The nanobody covered a patch of beta strands and neighbouring loops on UPF0248 protein ENU69_11220 from a Candidatus Bathyarchaeota archaeon, a surface that mixes hydrophobic, polar and charged side chains. All structures and binding outcomes here were computed rather than measured.

Target sequence: MGRLRIRDILNEIKWSGKYRISDIEIYFISRDHRNNVEKVLFTDISELRPGSIIIRKNHEEKYIPHHRIVRIAKISGEVIWSKQST

Starting nanobody: QVQLQESGGGLVQAGDSLRLSCAASGRTASIFSMGWFRQAPGKEREFVAGILFDDDDTHYADFVKGRFTISRDNVKNTVYLQMNSLKPEDTAVYYCAANKNYNVITSLSDVDYWGQGTQVTVSS

Predicted structure:
Amino acid sequence: MGRLRIRDILNEIKWSGKYRISDIEIYFISRDHRNNVEKVLFTDISELRPGSIIIRKNHEEKYIPHHRIVRIAKISGEVIWSKQST
Amino acid sequence: QVQLQESGGGLVQAGDSLRLSCAASGRTASIFSMGWFRQAPGKEREFVAGILFDDDDTHYADFVKGRFTISRDNVKNTVYLQMNSLKPEDTAVYYCAANKNYNVITSLSDVDYWGQGTQVTVSS
């Protein structure tokens, strides 16, 4: 059984009806600092692309490739998806 | 936003084992690494062990020499320090530490959150 790609998890969160999307956060590594983690709400996503997400916040759009995403979790602390080491 | 609570400390004899636990609560999804430090009376707080959650990457201080093992329970947001072959020089307050950066804790500057500490006393 293969593990789900991050694209599949993001679409499941958006379309499956199994999640309260207002409670979901996405953690990604900063472009400028390899160890720095930034966080956005799932509801800040304006577009799901095959290899990236587009975040719209404060009149700015930010392009986040899937490889920079390290964790998707509920605000409660429940981890939905995490990046595995290579 | 994150609270750390240590447990498992106590008084033991040289050669004994102890297992320390640290439970994280609050906004734990923001924590990517946890670790242990210790501080003996009159000495500076020093790194013992650290673990990165996503891949279980671990680091140990040289004085550990295979006697201690850090591990975690991702379901309970808990890390453990198994301490074997304890020596009197291991006597210290042991502190749980956590950070929000995507790197293993190995120094004081890596730490964003501290626990209150648990005393370990090893008598001869």
């Amino acid at each position: 059984m293969g593990r789900l790609r991050i694209r599949d998890i993001l679409n499941e969160i958006k379309w499956s009806g199994k999640y309260r999307i207002s409670d979901i956060e996405i953690y990604f590594i900063s472009r400028d600092h390899r160890n720095n983690v930034e966080k956005v709400l799932f509801t800040d996503i304006s577009e799901l692309r095959p290899g990236s997400i587009i975040i719209r916040k404060n009149h700015e759009e930010k392009y986040i490739p899937h490889h920079r995403i390290v964790r998707i979790a509920k605000i409660s602390g429940e981890v939905i998806w995490s990046k595995q080491s290579t | 936003q994150v609270q750390l609570q240590e447990s498992g400390g106590g008084l033991v004899q040289a050669g004994d084992s102890l297992r320390l636990s640290c439970a994280a609560s609050g906004r734990t999804a923001s924590i990517f690494s946890m670790g242990w430090f210790r501080q003996a009376p009159g000495k500076e707080r020093e790194f013992v062990a650290g673990i990165l959650f996503d891949d279980d990457d671990t680091h140990y201080a040289d004085f550990v020499k295979g006697r201690f093992t850090i591990s975690r329970d991702n379901v309970k947001n808990t890390v453990y320090l198994q301490m074997n072959s304890l020596k009197p020089e291991d006597t210290a307050v042991y502190y749980c530490a956590a950070n929000k950066n995507y790197n293993v804790i190995t120094s004081l500057s890596d730490v964003d959150y501290w626990g209150q500490g648990t005393q370990v006393t090893v008598s001869s």

Numbering runs sequentially along each chain and follows no antibody scheme. In the starting model, the binder's CDR1 laid F32 against target Y27, V37, V70 and R71, while its R27 paired with target E25. CDR2 reached target R71 and S85, and CDR3 met target I29, N35 and V70. Each variant was built on the incumbent, the best design up to that point.

A to T at position 29, in CDR1, was expected to hurt binding. The alanine had nestled against target Y27 and G77, with a backbone hydrogen bond to R71. The threonine variant could not be placed reliably, so crowding by its branched side chain was only a possible cause. A29 stayed.

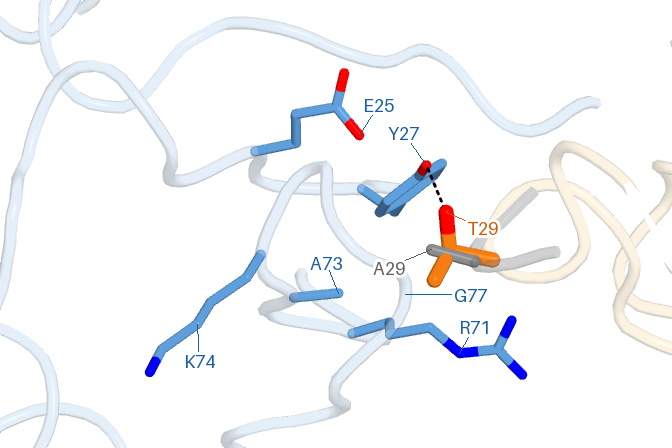
A to T at position 29, with the old side chain gray, the new one orange and target residues, including Y27, R71 and G77, blue. Dashes in these pictures mark polar contacts in a single prediction; the text goes by what most predictions agree on, which may be fewer bonds.

N to L at position 101, in CDR3, lowered predicted affinity. The asparagine had only grazed target N35, N36 and V37, and the leucine variant gave no dependable model of the complex. Such light contacts did not explain the loss, and the change was dropped.

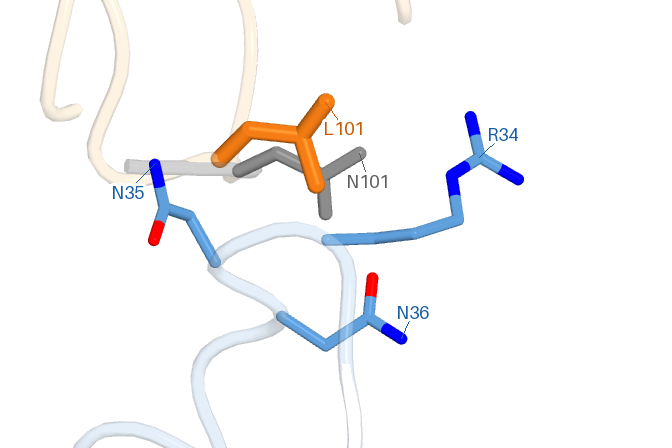
N to L at position 101, beside target R34, N35 and N36.

With I to Y at position 31, the nanobody was predicted to bind much more weakly. I31 had hydrogen-bonded to target R71 through its backbone. Tyrosine has the same backbone atoms, but its bulky ring may have disturbed the shape of CDR1. The variant's placement was uncertain, and the starting design remained the incumbent.

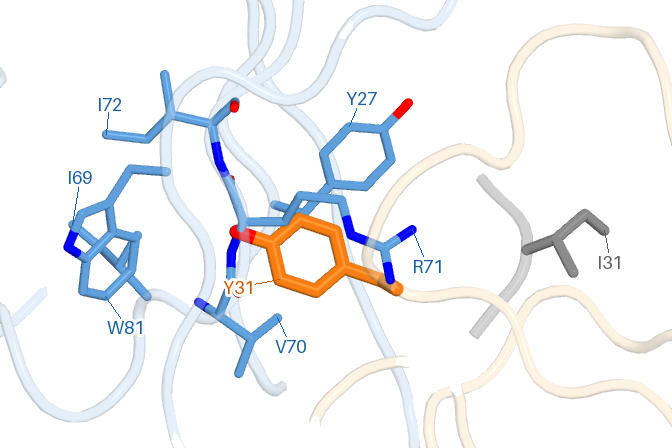
I to Y at position 31, laid onto the earlier pose near target Y27, V70, R71 and W81.

D to G at position 55, in CDR2, increased predicted affinity. The aspartate had rested on target S85 and hydrogen-bonded to it, whereas glycine merely brushed Q84. Greater backbone freedom, or one less charge in a run of aspartates, may have outweighed the lost bond. This variant became the incumbent.

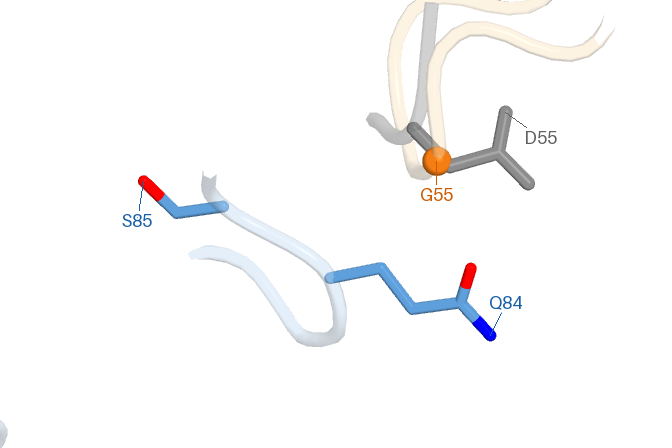
D to G at position 55, with target Q84 and S85.

A to T at position 29, together with N to K at position 103, left predicted affinity about the same. T29 kept the alanine's contacts, added a hydrogen bond to target Y27 and reached A73. K103 lay against target N35, as the asparagine had. The added contacts brought the pair no net gain, and neither change was kept.

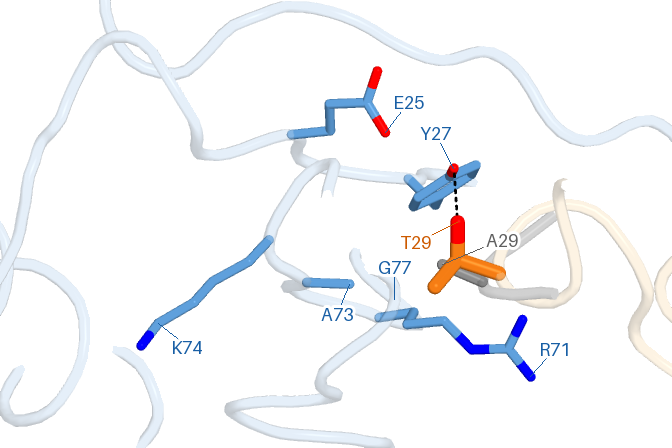
A to T at position 29, among target Y27, R71, A73 and G77.

N to L at position 101, now in the presence of G55, was expected to hurt greatly. Again the asparagine's faint contact with target N35, N36 and V37 gave way to an unreliable model, leaving the cause unclear. The incumbent stood.

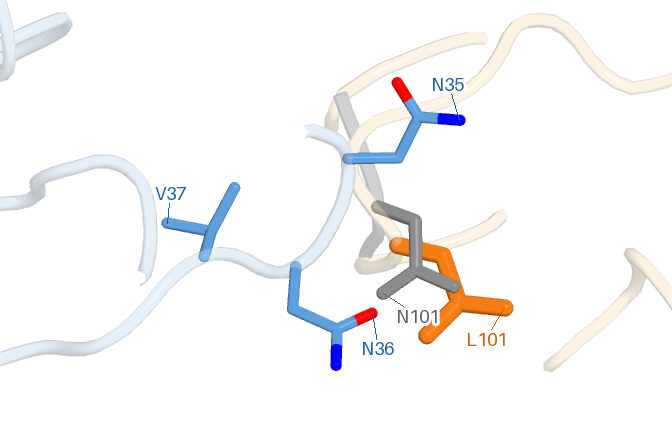
N to L at position 101, superimposed on the earlier pose with target N35, N36 and V37.

D to S at position 54 was expected to give a weaker binder. The aspartate had formed a salt bridge with target R71, while the short, neutral serine only skimmed K83, Q84 and S85. Binder A29 also lost its packing against target G77. The missing charge pair was the likeliest cause, and D54 was retained.

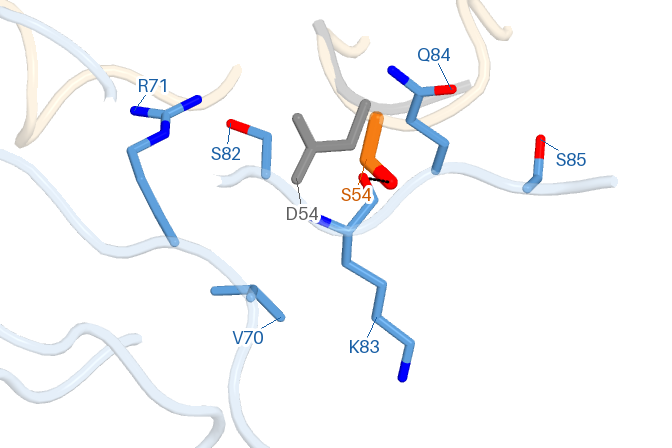
D to S at position 54, near target R71, K83, Q84 and S85.

With N to H at position 99, in CDR3, the design was predicted to bind more tightly. Neither residue touched the target consistently, so direct contacts did not explain the gain, though an effect on loop shape was possible. H99 joined G55 in the incumbent.

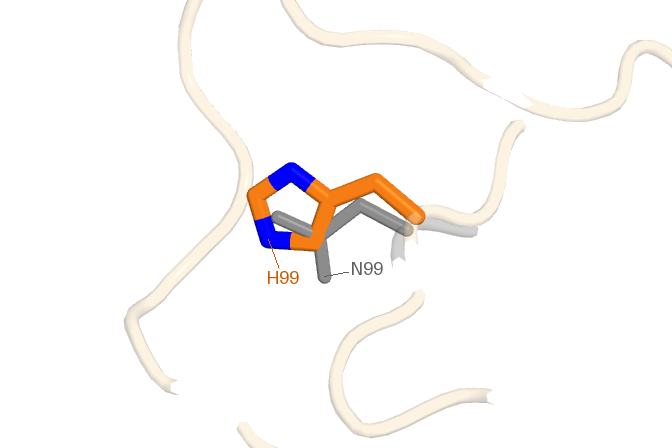
N to H at position 99, with no target residue close enough to draw.

R to L at position 27, combined with A to V at position 29, sharply decreased predicted affinity. R27 had made a salt bridge with target E25, despite lying near the like-charged K39. Leucine could not replace that pairing, and valine may have been too bulky beside target Y27 and G77. No trustworthy complex emerged, and the two effects could not be separated. Both changes were discarded.

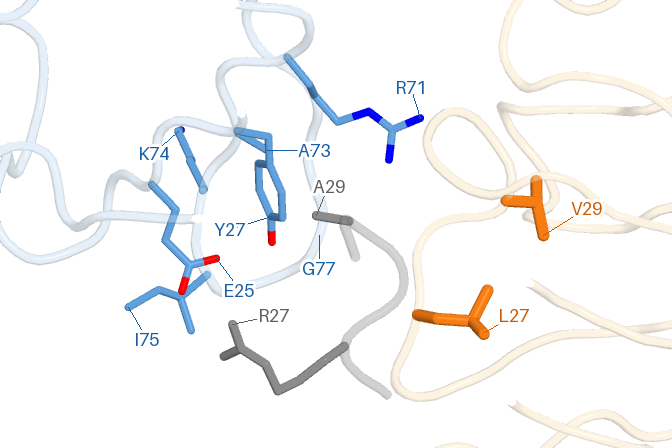
R to L at position 27 and A to V at position 29, laid onto the earlier pose by target E25, Y27 and G77.

R to K at position 27 plus F to G at position 32 was expected to make a far weaker binder. Lysine retained the charge suited to target E25, but glycine removed the ring that had covered Y27, V37, V70 and R71. Loss of that ring seemed the more likely cause, although neither change was isolated and the binding geometry was unresolved. The incumbent was unchanged.

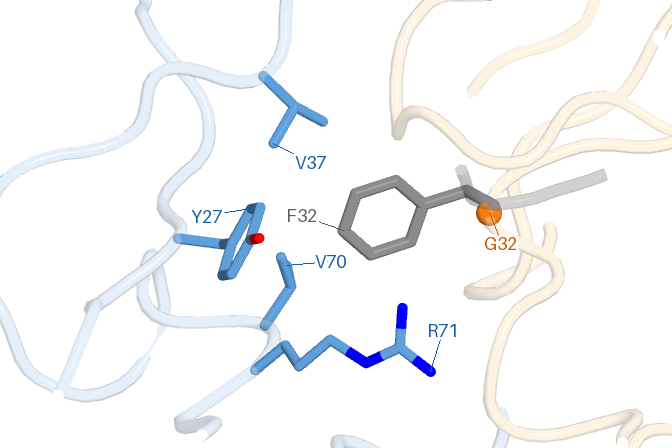
F to G at position 32, facing target Y27, V37, V70 and R71.

A to T at position 29, on the incumbent carrying G55 and H99, decreased predicted affinity. Threonine preserved the alanine's contacts with target Y27, G77 and R71, and again added a hydrogen bond to Y27 and packing on A73. The contacts alone did not account for the loss; perhaps accommodating a larger, polar group cost more than it returned. Alanine was kept.

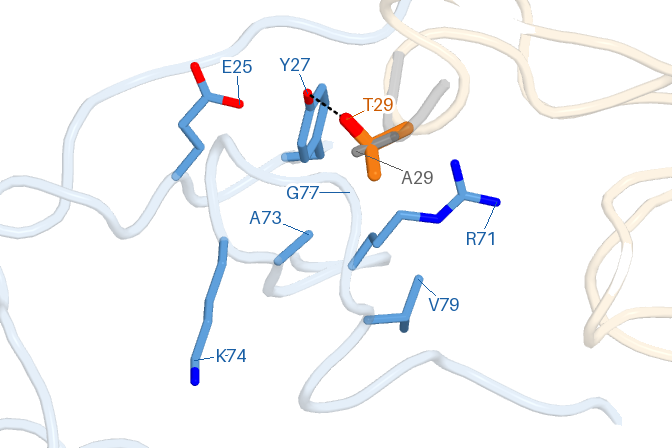
A to T at position 29, with target Y27, A73, G77 and V79.

N to K at position 103, on its own, was expected to hurt substantially. Both side chains leaned on target N35, and binder N101 gained a hydrogen bond to target N36. Nothing in these contacts explained so large a drop. The variant was set aside.

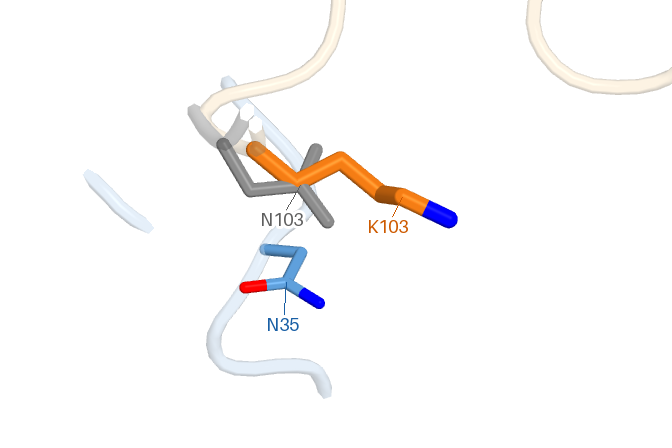
N to K at position 103, next to target N35.

N to L at position 101 and N to K at position 103, made together, were expected to help. L101 packed against target N36, where the asparagine had only brushed N35 and N36, and K103 stayed on N35. The leucine was all that distinguished this variant from the previous one, so it was favorable alongside K103, perhaps by seating CDR3 better on the target loop. Its earlier losses had come without H99 or K103, and either might have altered its effect. Both changes entered the incumbent.

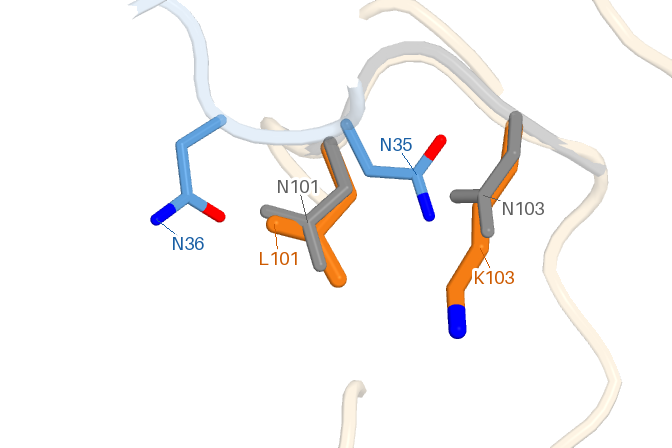
N to L at position 101 and N to K at position 103, with target N35 and N36.

F to L at position 53, in CDR2, raised predicted affinity. Both residues made only glancing contact with target R71, which left the gain unexplained. The smaller side chain may have let the loop settle more easily around neighbouring binder D54. L53 was carried forward.

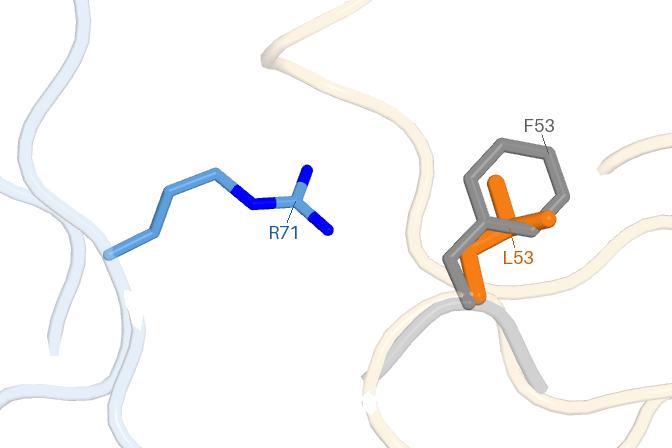
F to L at position 53, near target R71.

Y to Q at position 102, in CDR3, greatly decreased predicted affinity. The tyrosine had packed against target I29, N35 and V70, with a hydrogen bond between its backbone and that of N35. Glutamine kept this bond and the I29 contact but lost the other packing, suggesting that the ring's broad surface mattered. Y102 stayed.

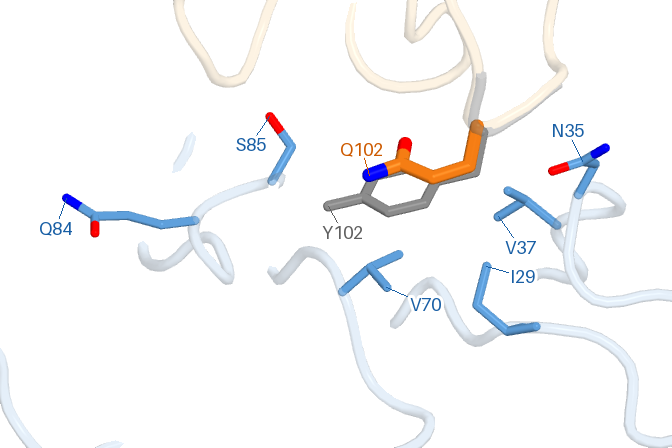
Y to Q at position 102, among target I29, N35 and V70.

With Y to I at position 102, the variant was predicted to bind far more weakly. Isoleucine held the backbone bond and touched target N35, V37 and V70, but no longer packed against I29. A branched hydrophobic group apparently could not stand in for the longer, flat ring, and the change was rejected.

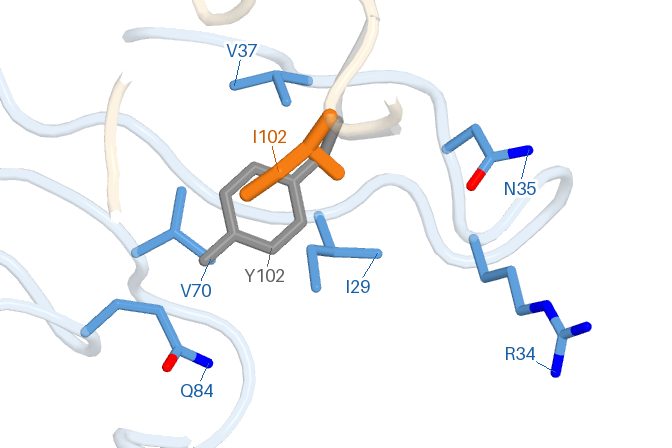
Y to I at position 102, with target I29, N35, V37 and V70.

Y to R at position 102 was expected to hurt severely. Arginine kept the backbone bond and the contact with target V70, and hydrogen-bonded to the backbone of K83. Binder D54 also gained a backbone bond with target S85. These polar additions seemingly failed to repay the packing lost at target I29 and N35, and the tyrosine remained.

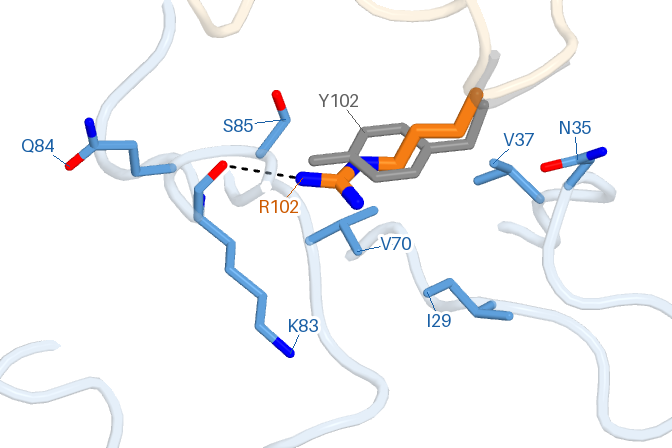
Y to R at position 102, near target I29, N35, V70 and K83.

I to E at position 31 was expected to yield a much weaker binder. Although glutamate might seem a natural partner for target R71, the isoleucine's bond to that residue had run through the backbone. The variant had no well-defined position on the target. As with tyrosine, the replacement may have unsettled CDR1, and I31 was retained.

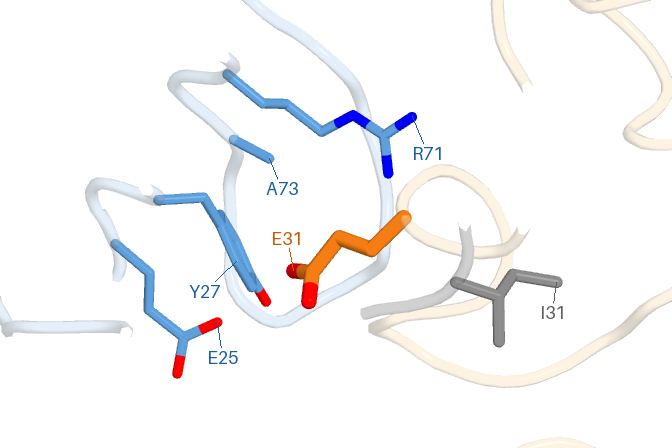
I to E at position 31, overlaid on the earlier pose with target E25, Y27, R71 and A73.

A to R at position 29 caused a large fall in predicted affinity. The long, charged side chain probably did not fit where alanine's methyl group met target Y27 and G77, though there was no reliable complex to confirm this. The incumbent held.

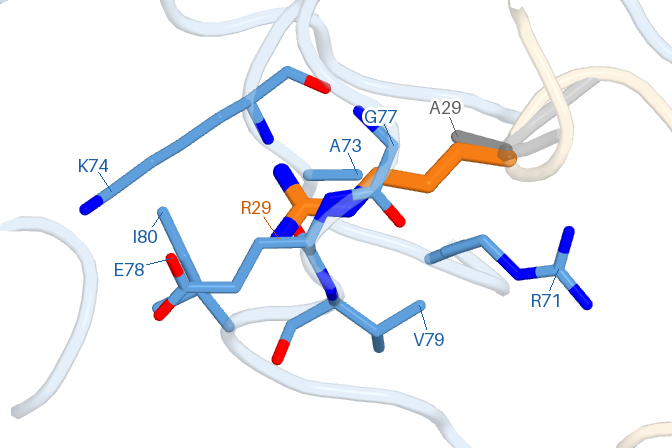
A to R at position 29, laid onto the earlier pose near target R71, A73, G77 and E78.

The best design overall carried F to L at position 53, D to G at position 55, N to H at position 99, N to L at position 101 and N to K at position 103. It was predicted to bind far more tightly than the starting nanobody. Its confidently modelled interface also placed binder D54 against target Q84 and framework R72 against target T86.

Final nanobody: QVQLQESGGGLVQAGDSLRLSCAASGRTASIFSMGWFRQAPGKEREFVAGILLDGDDTHYADFVKGRFTISRDNVKNTVYLQMNSLKPEDTAVYYCAAHKLYKVITSLSDVDYWGQGTQVTVSS

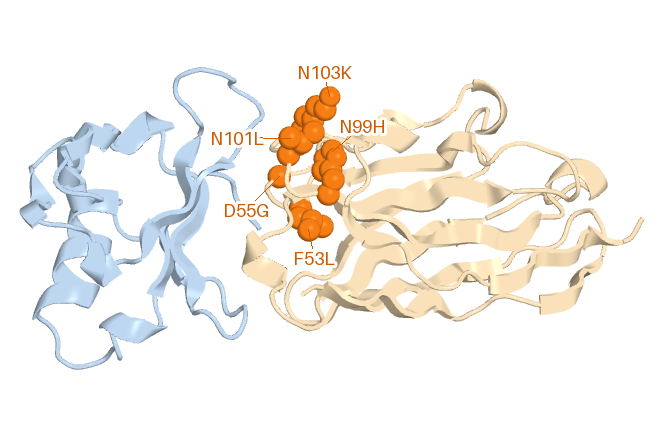
The whole final complex, with the target pale blue, the binder pale orange and the side chains that differ from the start as orange spheres.

Taken together, the predictions favored a binder with aromatic rings over the target's hydrophobic strand residues: Y102 on I29 and V70, and F32 on Y27, V37 and V70, although F32 was only changed as part of a pair. Target R71 was best served by an acidic D54 and by backbone bonds from a small A29 and an aliphatic I31. A positive residue at binder position 27 suited target E25, but its contribution was never isolated. Around this core, the predictions favored L53, G55 and H99, with L101 and K103 supported only in combination. They argued against enlarging position 29, putting tyrosine or glutamate at 31, removing the charge at 54, or trading the ring at 102 for a polar, aliphatic or charged side chain, even when a replacement offered extra hydrogen bonds.